# Shaping a minibinder against Death on curing protein

How does a small protein grip a surface that mixes grease with charge? On the Death on curing protein from Thermoactinomycetaceae, one largely helical site sets leucine, alanine and phenylalanine among glutamates and arginines. A binder must cover the nonpolar patches without stranding charges away from water.

All structures and binding effects here are computed, not measured.

Target sequence: MVFLTLEEIVATHFLTMQRFDDESEAGIQFPDRLEAIVHRPMAESFGYEVHPTLWRKAAALTQSLVQDHPFHNGNKRTALAALGTFLRLNGYLLTLTNRDAEELMVAIATDDRYKGDNGLTLLSQEIEQVTIDREKYEKDDEG

Starting binder, 79 residues: RSKRERLREFFEALLKKKRLFDEKGSPEFFSDLVTVFVRFLKSAGVKLTEEEIKKLVKFFDRGASVDEVLDFIDEIEEE

Structure prediction before any mutation:
């Protein structure tokens, strides 16, 4: 399992903000929150992983980036970019269109269904449904 | 092998991969390359602040030369 580090999420944030020409509003607003968010996918309790599947880990990272607002702006954009990178580093591809992915980030921010542990479970299921195994996809496409 | 030489070799290999993917038009791959380089810098003992990460991202975006990036890393470590 490959996890994103603090520095990698910060790099993702600045790349995203630069891409959308919003650099003046970029930067970390709440450093302690960002640190906690980075470690959330790795959380353990009683020697067991709190988020045992790739999908729950991805959901935990994404939910927190959107809802805990660690950056001054661009938290939804950063969350989407970080989700995509996390999945790709672990061998998976997100299949949502850009529009549907953006709508999902907005829903995570605004819809009470995505709050709390019940929201984490829902988001984990939805991410899994729109994600494919890169190796299997590329082999099928070639053959 | 010196740290600068190791960084040069890694960065040149990374740029070679970037050119291949720029021809295919995959901005997601470019973001992944930046992430891999930041990870490599941390593993090589380079400590990056928020502002230094911001500057590094700008170097990648504007297509800075290998020597410009290496000079920037040397400046970070001279404090």

Each candidate is built from and compared with the incumbent, the best design so far. Residues belong to the binder unless attributed to the target.

## 1. P27E, E50F and I53K

Problem: Does the P27E, E50F, I53K candidate gain or lose predicted affinity?

Solution: It loses heavily, with no reliable pose. In the incumbent's helix 3, Glu50 hydrogen-bonds to the backbone of target Ile28, and Ile53 rests on target Glu7, Val10 and Ala11. Pro27, in helix 2, only grazes target Arg19. Removing the bond or burying lysine's charge could hurt, but the effects are inseparable.

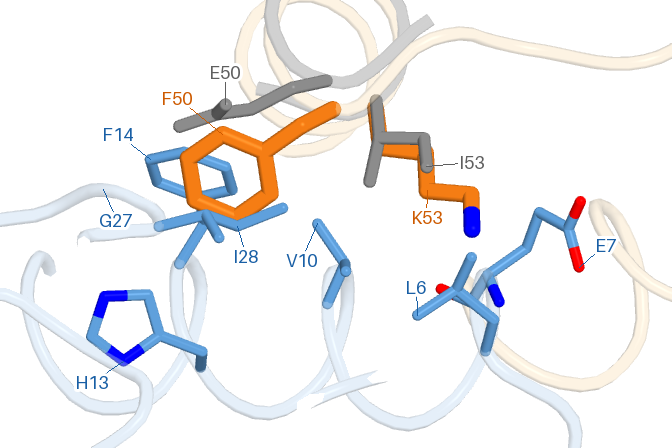
E50F and I53K overlaid on the earlier pose near target Val10, Phe14 and Ile28, with old side chains gray, new ones orange and target residues blue. The close-ups each come from a single predicted structure, whose polar contacts are dashed; a bond that most other predictions lack is treated as absent in the text.

## 2. K54I

Problem: Would K54I be expected to bind more weakly or more strongly than the incumbent?

Solution: Much more weakly, most likely. Lys54 in helix 3 lies against target Phe14. Isoleucine looks like a natural partner for that ring, yet no dependable pose emerges. Perhaps its branched shape fits worse than lysine's flexible chain.

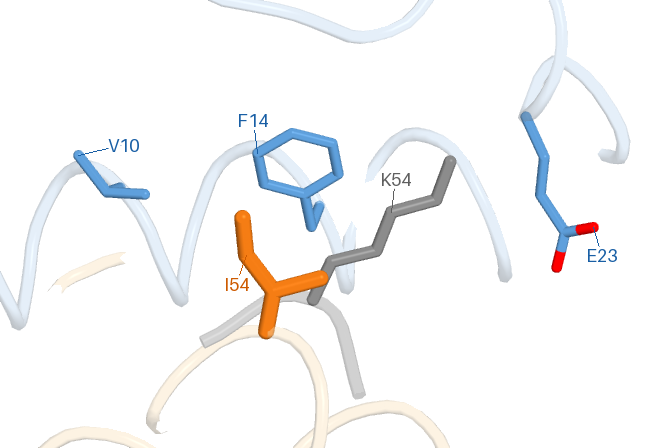
K54I near target Val10, Phe14 and Glu23.

## 3. E50K

Problem: Would E50K be a predicted gain or loss for binding?

Solution: A large loss, with no convincing pose. Glu50 touches target Phe14 and Ile28 and probably accepts a hydrogen bond from the latter's backbone, which lysine's side chain cannot do.

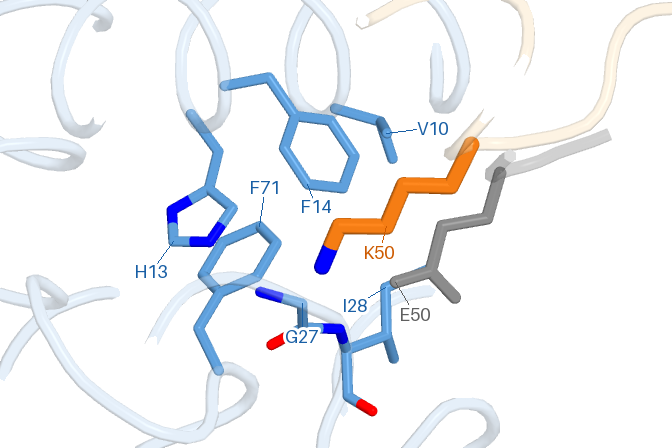
E50K overlaid on the earlier pose near target Phe14 and Ile28.

## 4. V57K

Problem: Does V57K gain or lose predicted affinity?

Solution: It loses sharply, and its placement becomes uncertain. Val57 in helix 3 nestles against target Ala11, Phe14 and Leu15, a nonpolar patch that probably cannot accommodate a long, charged side chain.

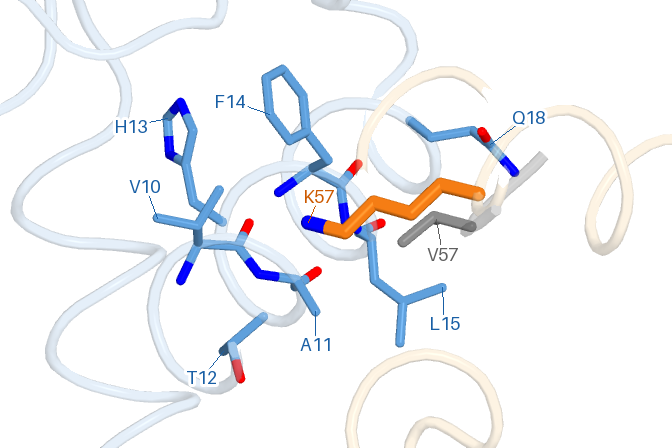
V57K overlaid on the earlier pose near target Ala11, Phe14 and Leu15.

## 5. R39F

Problem: Would R39F be expected to weaken or strengthen binding?

Solution: Weaken it greatly, most likely. Arg39 in helix 2 forms a salt bridge with target Glu8 and hydrogen-bonds to the backbone of target Phe3. Phenylalanine can do neither, which may explain why no trustworthy pose appears.

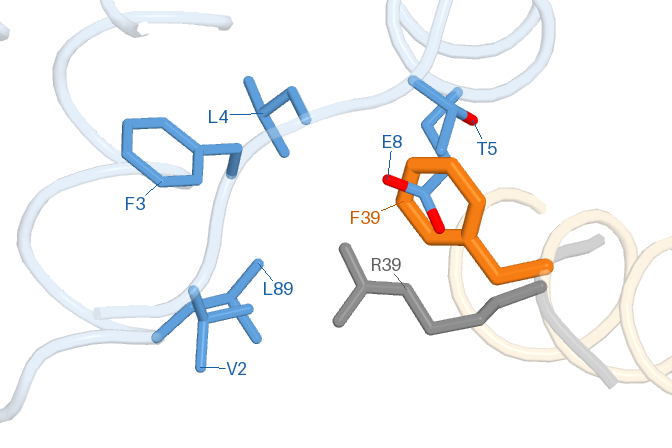
R39F overlaid on the earlier pose near target Phe3 and Glu8.

## 6. V38F

Problem: Would V38F be a modelled gain or loss for binding?

Solution: A gain. In helix 2, Val38 touches target Glu7 and Glu8, whereas Phe38 reaches target Ala11. Val34 also meets that alanine and Phe29 meets target Arg88, though Lys42 loses its packing against target Glu7. Better overall seating may explain the gain. This candidate becomes the incumbent.

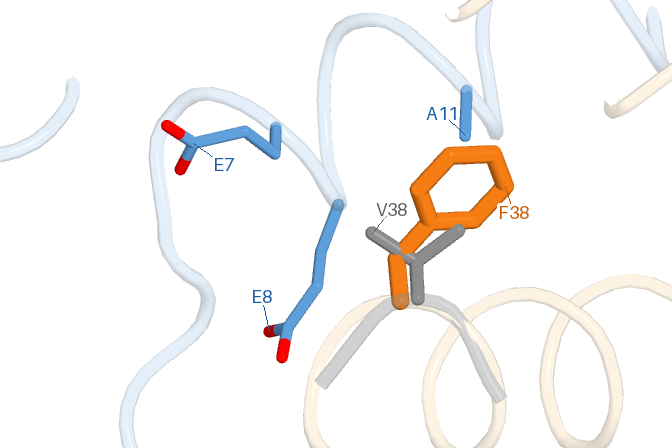
V38F beside target Glu7, Glu8 and Ala11.

## 7. D32V

Problem: Does D32V gain or lose predicted affinity?

Solution: Neither; it is about unchanged, so the incumbent stays. Asp32 in helix 2 hydrogen-bonds to target Thr85 and pairs with target Arg88. Valine simply leans on both, and that nonpolar contact apparently compensates.

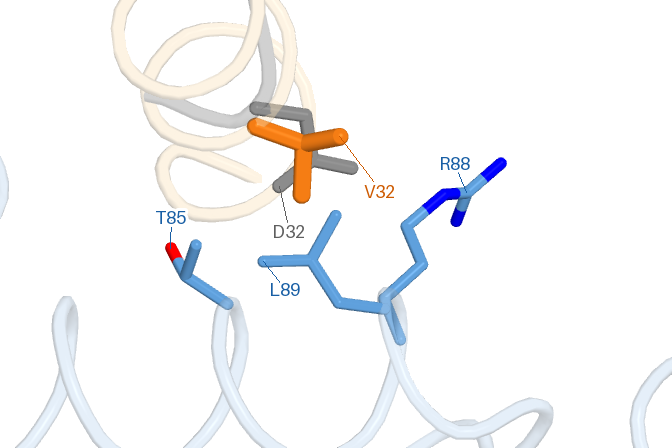
D32V beside target Thr85 and Arg88.

## 8. P27I, E28D and V57T

Problem: Would P27I, E28D and V57T together be expected to weaken or strengthen binding?

Solution: Weaken it considerably. Ile27 finds no lasting contact, while Asp28 preserves Glu28's backbone hydrogen bond with target Arg88. Thr57 gains a hydrogen bond to target Gln18 but leaves target Leu15, and Asp32 releases target Thr85. Polarity at 57 is a plausible culprit, though not isolated.

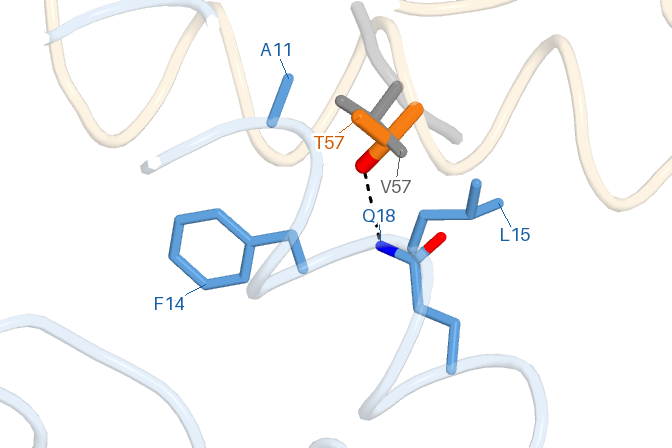
V57T among target Ala11, Phe14, Leu15 and Gln18.

## 9. D32E

Problem: Would D32E be a predicted gain or loss?

Solution: Neither one, and the incumbent stands. The longer glutamate bridges to target Arg134 as well as Arg88 but gives up the hydrogen bond to target Thr85. Val34 and Thr35 also lose some packing, so the changes may cancel.

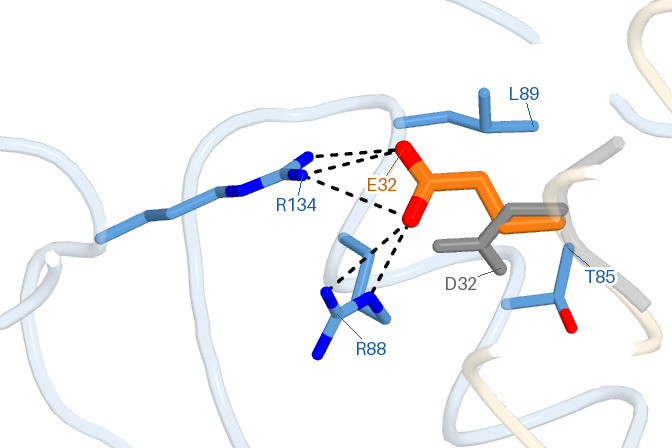
D32E near target Thr85, Arg88 and Arg134.

## 10. S31Y

Problem: Does S31Y gain or lose predicted affinity?

Solution: It gains, and becomes the incumbent. Ser31 in helix 2 scarcely reaches the target; tyrosine settles against target Ala81 and Gly84, whose smallness probably leaves room for a ring. The binder also shifts, bringing Phe21 onto target Arg19 and Glu28 into a salt bridge with target Arg88, so the benefit may be distributed.

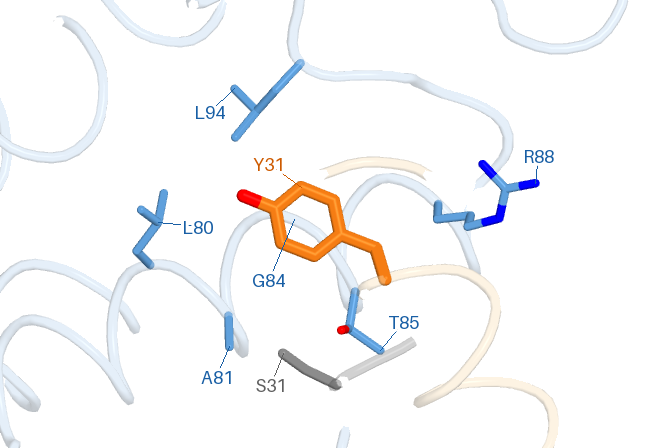
S31Y near target Ala81 and Gly84, with the old binder overlaid on the new pose.

## 11. E28S, Y31R and E50D

Problem: Would the E28S, Y31R, E50D candidate be expected to bind more weakly or more strongly?

Solution: Far more weakly, with no credible pose. Serine cannot keep Glu28's salt bridge to target Arg88, arginine puts charge where Tyr31 meets target Ala81, and Asp50 may fall short of target Ile28's backbone. Any could contribute.

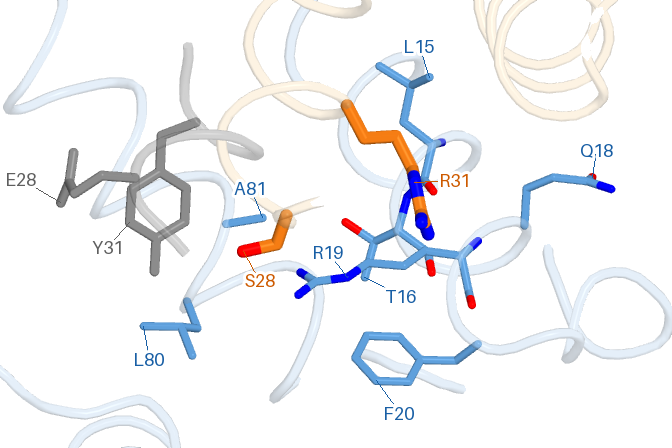
Y31R and E28S overlaid on the earlier pose near target Leu15, Arg19 and Ala81.

## 12. F38N

Problem: Would F38N be a computed gain or loss for binding?

Solution: Neither, so Phe38 stays. In the shifted pose, its ring touches target Leu4, Glu8, Thr85 and Leu89. Asparagine keeps the Glu8 contact and hydrogen-bonds to target Thr12, while Phe30, Tyr31 and Val34 find new packing. The ring appears dispensable here.

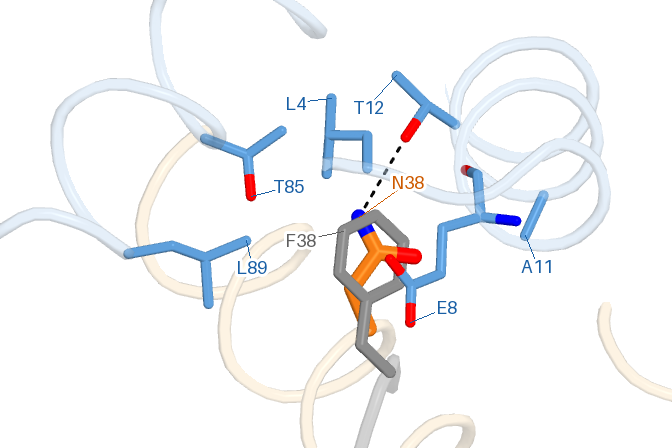
F38N near target Glu8, Thr12 and Leu89.

## 13. F21R, Y31E and F38T

Problem: Does the F21R, Y31E, F38T candidate gain or lose predicted affinity?

Solution: Neither, and the incumbent remains. In helix 1, Arg21 replaces packing on target Arg19 with a nearby like charge. Glu31 trades tyrosine's contacts for a salt bridge to target Arg88, which Glu28 relinquishes. Thr38 still touches target Glu8 and Thr85. Gains and losses may balance.

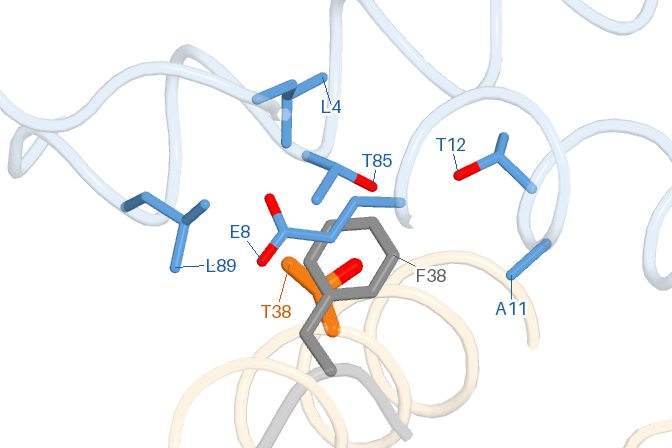
F38T near target Glu8, Thr85 and Leu89.

## 14. F30D, K47N and K58Q

Problem: Would F30D, K47N and K58Q together be expected to weaken or strengthen binding?

Solution: Strengthen it, most likely, and all three carry forward. In helix 2, Phe30 lies on target Leu15 and Arg19; Asp30 instead forms a salt bridge with that arginine. Loop residue 47 loses a faint contact with target Glu7. In helix 3, Gln58 replaces lysine's salt bridge to target Glu23 with a hydrogen bond. Reduced positive charge may suit the arginine's surroundings, but the pose shifts too, and no substitution earns sole credit.

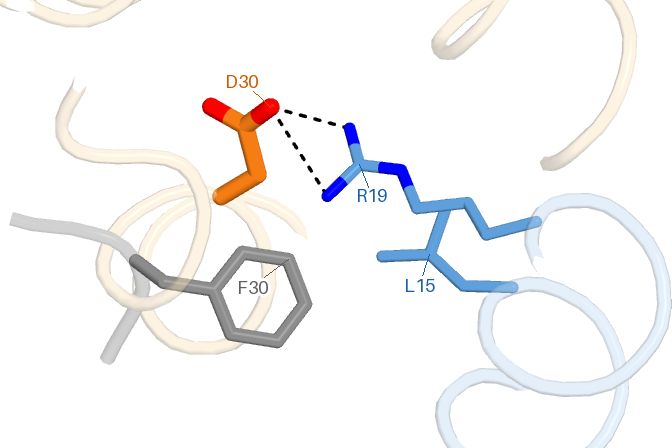
F30D beside target Leu15 and Arg19, with the old binder overlaid on the new pose.

## 15. E28I

Problem: Would E28I be a predicted gain or loss?

Solution: A loss. Glu28 rests against target Arg88 with a backbone hydrogen bond; isoleucine touches target Arg19 instead. Phe29 also leaves target Arg88, and Pro27 loses its backbone bond with target Arg19, suggesting that this end of helix 2 comes unseated.

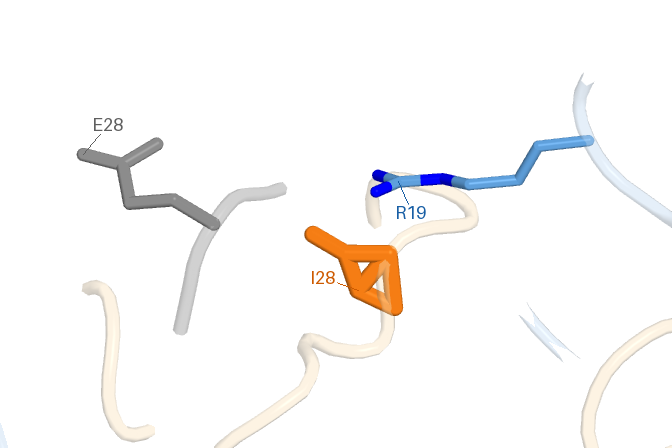
E28I near target Arg19, with the old binder overlaid on the new pose.

## 16. I53L

Problem: Does I53L gain or lose predicted affinity?

Solution: It loses substantially. Ile53 fits against target Glu7, Val10 and Ala11, whereas leucine holds no stable contact, and Arg39 stops packing against target Glu8. These side chains are isomers, so branching probably matters.

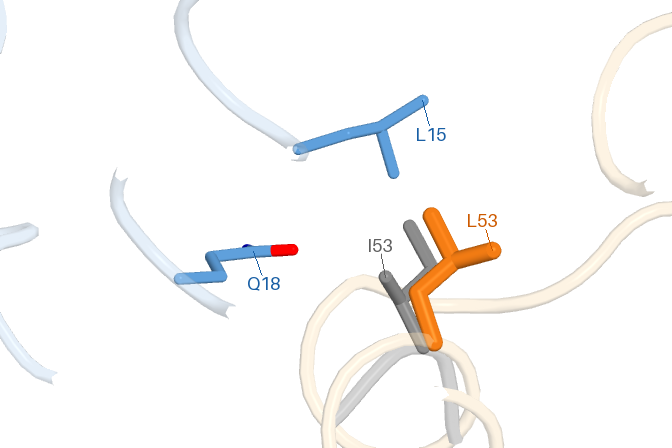
I53L near target Leu15 and Gln18, with the old binder overlaid on the new pose.

## 17. S43R

Problem: Would S43R be expected to weaken or strengthen binding?

Solution: Probably neither, so Ser43 stays. Neither side chain at this helix 2 position engages the target consistently.

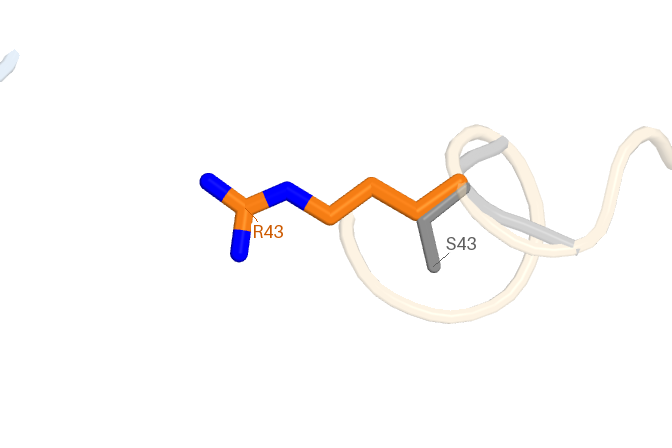
S43R, with no target residue close enough to draw.

## What the target wants

The best design is candidate 14, carrying F30D, S31Y, V38F, K47N and K58Q. Its modelled interface is confident, and its predicted binding is far better than the starting design's.

Final sequence: RSKRERLREFFEALLKKKRLFDEKGSPEFDYDLVTVFFRFLKSAGVNLTEEEIKKLVQFFDRGASVDEVLDFIDEIEEE

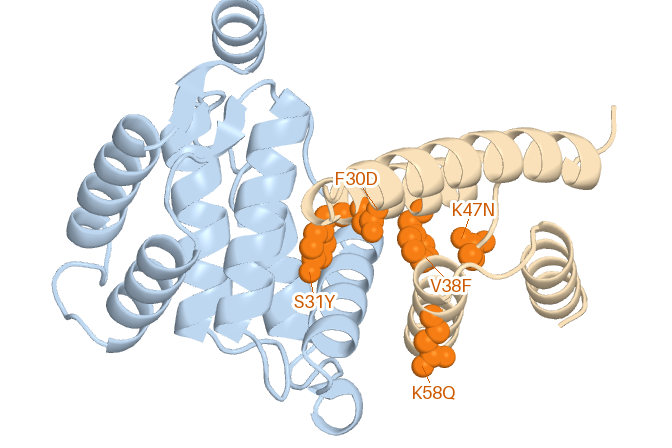
The final complex, with the target pale blue, the binder pale orange and substituted side chains as orange spheres.

On helix 3, the predictions favor compact, branched Ile53 and Val57 over the target's Val10, Ala11, Phe14 and Leu15 patch. Beside them, they favor Glu50 bonding to target Ile28's backbone and Lys54 lying against target Phe14.

On helix 2, they favor Arg39 pairing with target Glu8 and Glu28 beside target Arg88. Tyrosine beats serine at 31, ending against target Thr12, Leu15, Thr16 and Ala81. Phenylalanine beats valine at 38, although asparagine later does about as well. Asp30 facing target Arg19 is supported only as part of a combination, while positions 32 and 43 tolerate the alternatives tried.

The predictions argue against lysine at 50 or 57, phenylalanine at 39, isoleucine at 28 or 54, and even leucine at 53.